How can an antibody grip a surface that mixes small nonpolar side chains, prolines and glycines with charges of both signs? This site on a bacterial FHA protein spans strands and loops, so a binder has to accommodate oily patches, exposed backbone and charged groups side by side.

Target sequence: MVLSKVVTTIGKPGVAVASITKRHQGHVLAHVEGPDRPLLNGTPMGESPVPLKHGDRITLAGTEMQFEQG

Starting antibody variable domains: VH: QVQLVQSGAEVKKPGASVKVSCKASGYTFDYSVIHWVRQAPGQGLEYMGWIITIIGKTNYAQKFQGRVTMTRDTSISTVYMEVRRLRSDDTAVYYCATWKGERHVWGQGTLVTVSS VL: DIVMTQSPSSLSASVGDRVTITCRASQNIENFLHWYQHEPGKAPKLLIYAAKKLQGGVTSRFSGSGSGTDFTLTISTLQPEDFATYYCLQTYDDSKTFGGGTKVDIK

Here is the predicted structure of the unmutated complex.
């Protein structure tokens, strides 16, 4: 998936959703909806958006994906 | 600390429209899905649809397709839900809610009464 | 739409009783099943999410079990404040559906 938009949502609305927002200094991941928090590199993320770096693994509702830059 | 505050009760005639607001406070509105649920007198809870606040994407339950419109104004942390061509069986308490992890927050409800 | 069949539709029980309420989904919904308590004049209150997880601030008298198509809410020792209507909600797909509700009345 290519992140060309300022804001991209991942997951299934009403089930589990996260957003990736393109900022000047990089991308941030935020939890939008779902019974469980997204995992970032196996660790549940907190309430606040967190920066993503190349190679980060995101798990949302049991589906793992990897953030790539470049 | 998170609250959803809805607009006040409305009385409408059949064929009219109603627009209910749902204002969020105490968290970042942009990172939410707002769900709408209603309950008619003597009936169970009925799901209406959702809006993703950051991108404005919506989905409506089949029963409400074509009669319901959800919009948002992120500058005032508010979602609007409009029901058109009201019928007497649209009389209900309408709730907005957000369902995020262990944080399930509901608005206080808005009674909409449709009577001639 | 995924149909949620909730039973019983109503029951009468005494304080101290164990109460069991069931929901059956018309298809596999994994663990995307949540239990709500609803009192007239109040917003619904989440009790159990993801089939088995107790919501923060909710008494451990409430528990959930099941996965796939068959789910159970249990109240281990019924208290006066538990007389309400209980709903399951599936969030597996966009259709999102509530069960028909179970009204728990005092005997």

Numbering runs sequentially along each chain. All structures and binding outcomes here come from computational prediction rather than measurement. Each variant is compared with the parent sequence, the leading design at that point.

What happens with heavy Y31N, in CDR-H1?

Prediction: The variant is predicted to bind better and becomes the parent sequence. Tyrosine packs against target Ala30 and Pro49, whereas the smaller asparagine hydrogen-bonds to target Ser19. The new polar contact may compensate for the lost packing, although heavy Glu102 also loses its salt bridge to target Arg37.

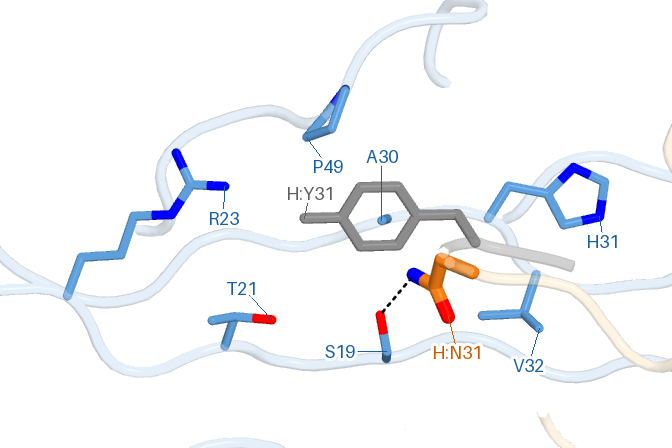
Heavy Y31N near target Ser19, Ala30 and Pro49, with the old side chain gray, the new one orange and target residues blue. The close-ups each come from a single predicted structure, whose polar contacts are dashed; the text goes by what most predictions agree on, which may be fewer bonds.

What about combining heavy W50F, I52A, K100Q and G101L?

Prediction: Predicted binding is greatly reduced, and the model cannot place the antibody reliably. In the parent sequence, heavy Trp50 rests on target Pro13, with heavy Ile52 grazing it. In CDR-H3, Lys100 and Gly101 hydrogen-bond to the backbone of target His31 and Gly34, respectively. Disturbing both loops may remove too much support, but no single mutation can be blamed.

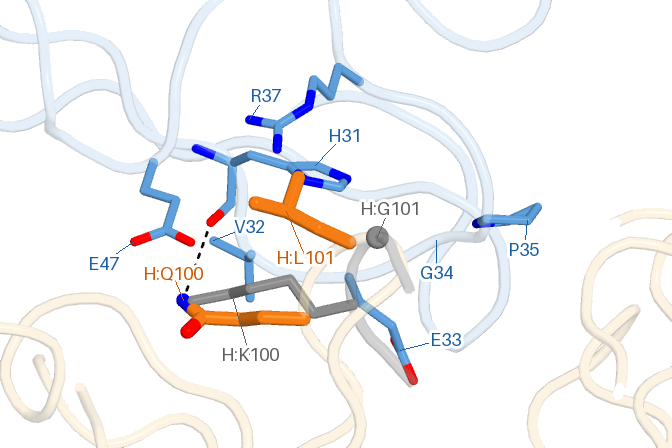
Heavy G101L and K100Q beside target His31, Val32, Glu33 and Gly34.

How do heavy N31Y, S32Y and W99F fare together with light S95P?

Prediction: Predicted binding is improved, and all four mutations carry forward. Heavy Tyr31 regains its packing on target Ala30 and Pro49, while heavy position 32 still only brushes target Val32. Heavy Phe99 gives up tryptophan's backbone hydrogen bond to target Gly34 and packing on target Pro35. Light position 95 stays out of contact.

Elsewhere, heavy Ile52 settles onto target Pro13, heavy Lys100 packs on target Glu33, and light Thr91 bonds to the backbone of target Gly14, while light Tyr49 releases target Asp36. The gain may come from this resettling, and it does not establish that tyrosine beats asparagine at heavy 31.

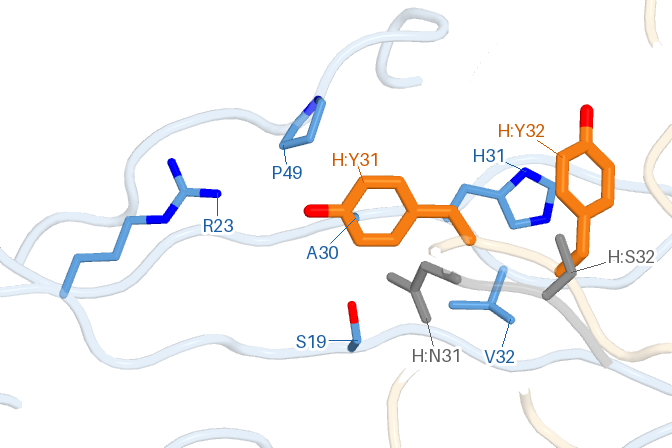
Heavy N31Y and S32Y near target Ala30, Val32 and Pro49.

Does adding a hydroxyl through light F32Y matter?

Prediction: Predicted binding is essentially unchanged, so the parent sequence stays. Either ring in CDR-L1 packs on target Val15 and Pro35. Other contacts may offset one another: heavy Trp50 gains packing on target Gly14, for example, as light Thr91 loses its hold there.

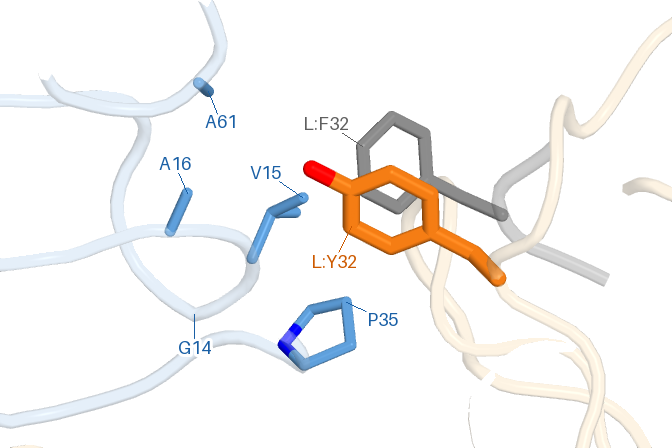
Light F32Y beside target Val15 and Pro35.

What does light I29V do?

Prediction: The variant is predicted to bind about as well and is set aside. Neither side chain makes lasting contact with the target, and CDR-L1 apparently tolerates losing a methylene group here.

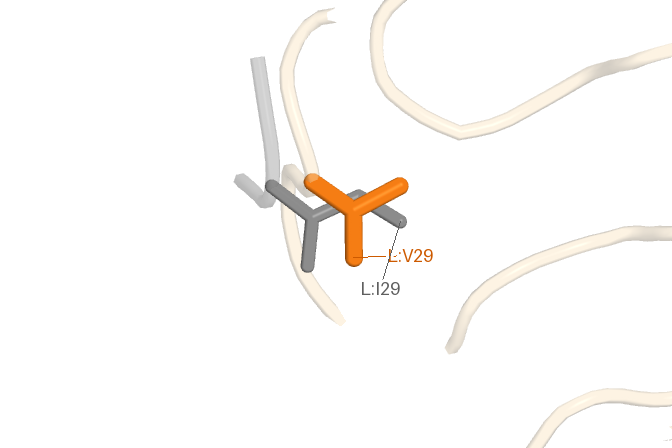
Light I29V, with no target residue near enough to show.

What follows from exchanging one positive residue for another in light K53R?

Prediction: This variant is predicted to bind better and becomes the parent sequence. Both residues form a salt bridge from CDR-L2 to target Asp36. Arginine's flat guanidinium group offers more hydrogen-bond donors and may meet the carboxylate more favorably, though the contact itself is of the same kind.

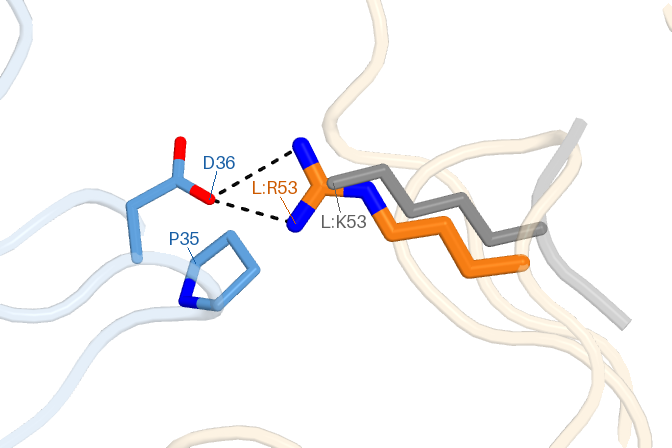
Light K53R near target Pro35 and Asp36.

And what of reversing a charge with light E30K?

Prediction: Predicted binding stays about the same, and the mutation is not adopted here. Neither glutamate nor lysine engages the target steadily from this CDR-L1 position, which probably explains the indifference.

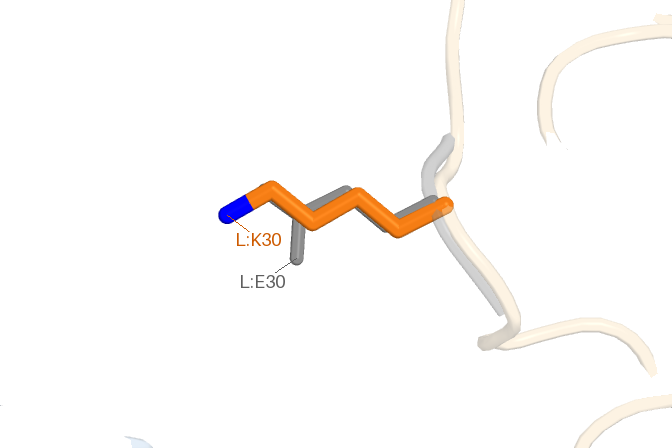
Light E30K, with no target residue within drawing range.

How does light Y92E, in CDR-L3, compare?

Prediction: There is no clear change in predicted binding, and the parent sequence stands. Glutamate keeps the backbone hydrogen bond to target Lys12 and adds a salt bridge to it. An exposed ion pair may gain little once the cost of displacing water is paid.

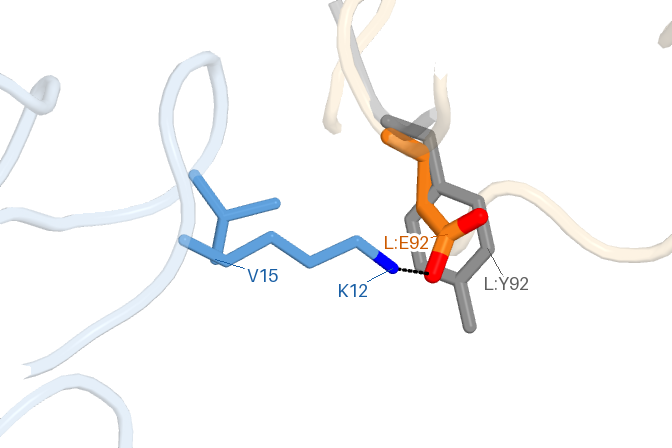
Light Y92E near target Lys12 and Val15.

What if light E30K, F32Y, Q55K and Y92E arrive together?

Prediction: Predicted binding is improved, and the whole set enters the parent sequence. Light Tyr32 keeps the packing on target Val15 and Pro35, and light Glu92 adds its salt bridge to target Lys12. Light positions 30 and 55 remain out of steady contact. Three of these mutations make little difference individually, but Q55K is never tested alone, so its own effect cannot be separated from that of the combination.

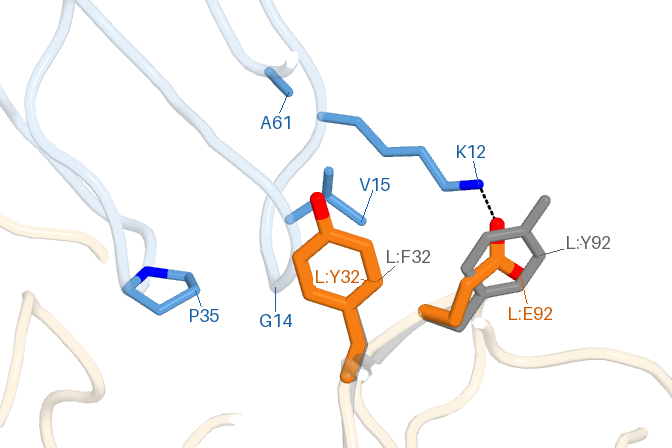
Light F32Y and Y92E with target Lys12, Val15 and Pro35.

What does an aromatic ring do in heavy I52F?

Prediction: The variant is predicted to bind far worse and is dropped. Isoleucine packs on target Pro13, while phenylalanine lies against target Thr9 and Val32 instead. Heavy Ile55 loses its packing on target Thr9, and heavy His35 its packing on target Glu33. The ring seems to disturb neighbors that fit around the smaller side chain.

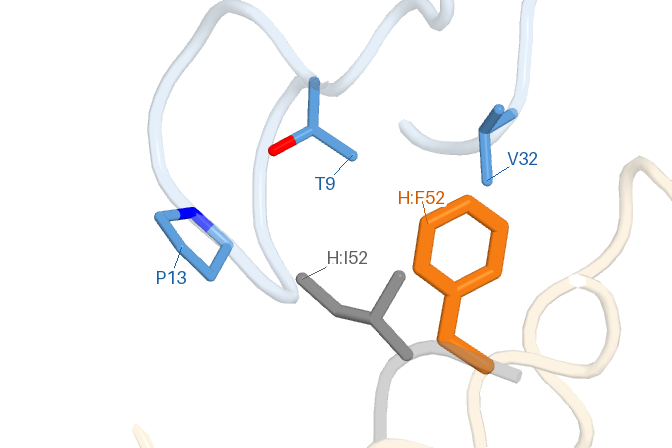
Heavy I52F among target Thr9, Pro13 and Val32.

Where do heavy W50M, F99N, G101T and R103E lead?

Prediction: Predicted binding is sharply reduced, so none is kept. Heavy Met50 loses tryptophan's contact with target Pro13, and heavy Glu103 replaces a salt bridge to target Glu47 with neighboring negative charges. Heavy Asn99 gains a backbone bond to target Gly34, and heavy Thr101 keeps one while adding packing on target His31 and Arg37. The antibody also shifts position. Lost packing and repulsion are plausible causes, but their shares are unknown.

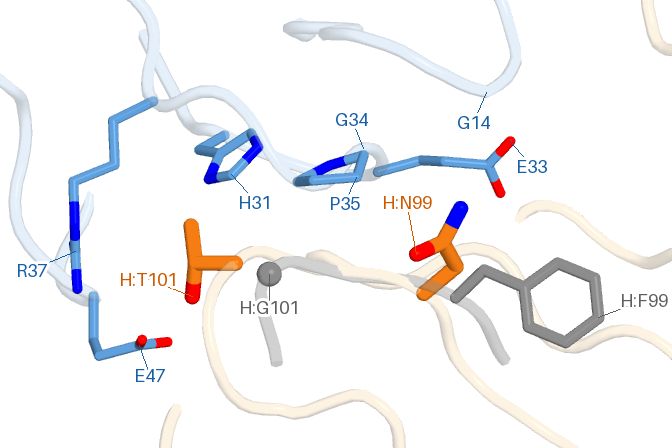
Heavy G101T and F99N near target His31, Gly34 and Arg37.

What is the effect of heavy F99H on its own?

Prediction: It is predicted to bind worse and is discarded. Phenylalanine only skims target Glu33 and Gly34, whereas histidine gains a backbone bond to Gly34 and packs on target Pro35, as tryptophan does. However, heavy His35 and Lys100 lose packing on target Glu33, and heavy Arg103 approaches the like-charged target Arg37. This position may matter more for arranging its neighbors than for its own contacts.

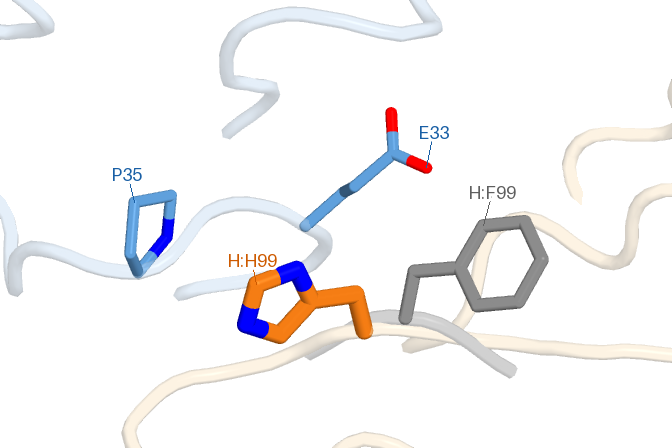
Heavy F99H beside target Glu33 and Pro35.

How does the antibody respond to heavy Y31F, V33K and I55Q with light Y32Q?

Prediction: The variant is predicted to bind much worse, with no dependable docked arrangement, and is rejected. Heavy Phe31 lacks the hydroxyl available for the parent sequence's hydrogen bond to target Arg23. The other mutations put polar groups where heavy Val33 packs on target Glu33, heavy Ile55 on target Val7 and Thr9, and light Tyr32 on target Val15 and Pro35. Those combined losses may explain the result.

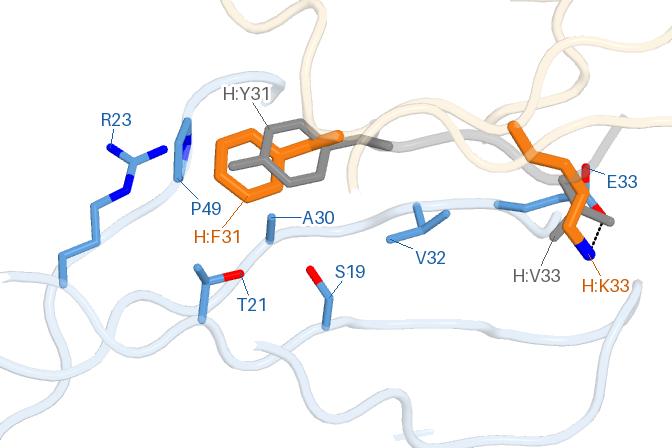
Heavy Y31F and V33K near target Arg23, Ala30, Glu33 and Pro49.

Does heavy Y32H change anything?

Prediction: Predicted binding is practically unchanged, and tyrosine stays. Both rings make only glancing contact with target Val32, so the target probably senses little difference.

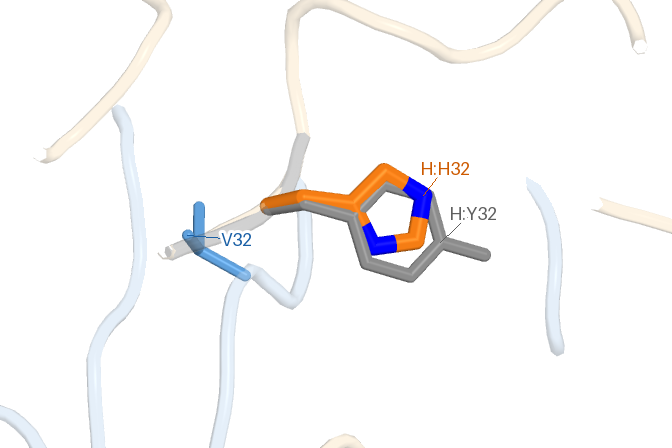
Heavy Y32H next to target Val32.

What comes of heavy I55L, G101V and R103G plus light T91S?

Prediction: Predicted binding is reduced, and the parent sequence is retained. Heavy Leu55 and light Ser91 preserve their predecessors' contacts. Heavy Val101 keeps the backbone bond to target Gly34 and adds packing on target Arg37. Heavy Gly103, however, forfeits the salt bridge to target Glu47, and heavy Lys100 loses packing on target Glu33. The missing bridge is a reasonable suspect, though it is not tested separately.

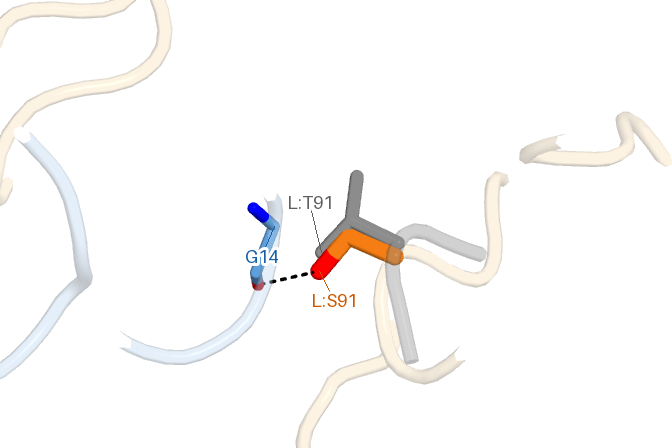
Light T91S beside target Gly14.

The best design overall carries heavy S32Y and W99F with light E30K, F32Y, K53R, Q55K, Y92E and S95P. It is predicted to bind far better than the starting antibody, with a confidently modelled interface.

Final sequences: VH: QVQLVQSGAEVKKPGASVKVSCKASGYTFDYYVIHWVRQAPGQGLEYMGWIITIIGKTNYAQKFQGRVTMTRDTSISTVYMEVRRLRSDDTAVYYCATFKGERHVWGQGTLVTVSS VL: DIVMTQSPSSLSASVGDRVTITCRASQNIKNYLHWYQHEPGKAPKLLIYAAKRLKGGVTSRFSGSGSGTDFTLTISTLQPEDFATYYCLQTEDDPKTFGGGTKVDIK

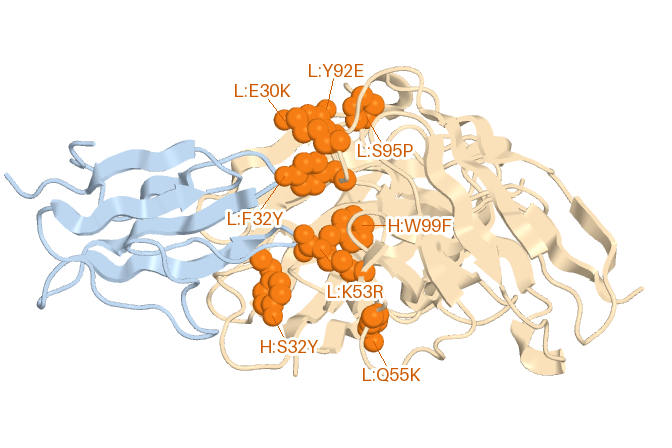
The final complex, with the target pale blue, the binder pale orange and side chains that differ from the start shown as orange spheres.

What, then, does this target want? The predictions favor nonpolar packing from heavy Trp50 and Ile52 on target Pro13, heavy Ile54 and Ile55 around target Val7, and a ring at light 32 on target Val15 and Pro35. Heavy Val33, His35 and Lys100 surround target Glu33, while heavy Lys100 and Gly101 and light Thr91 bond to exposed target backbone. Heavy 31 accommodates tyrosine or asparagine.

They also favor complementary charges: arginine at light 53 for target Asp36, arginine at heavy 103 for target Glu47 and, as part of a combination, glutamate at light 92 for target Lys12. They argue against phenylalanine at heavy 52, histidine at heavy 99, and sets of mutations that remove the heavy 103 charge pair or several packing contacts together.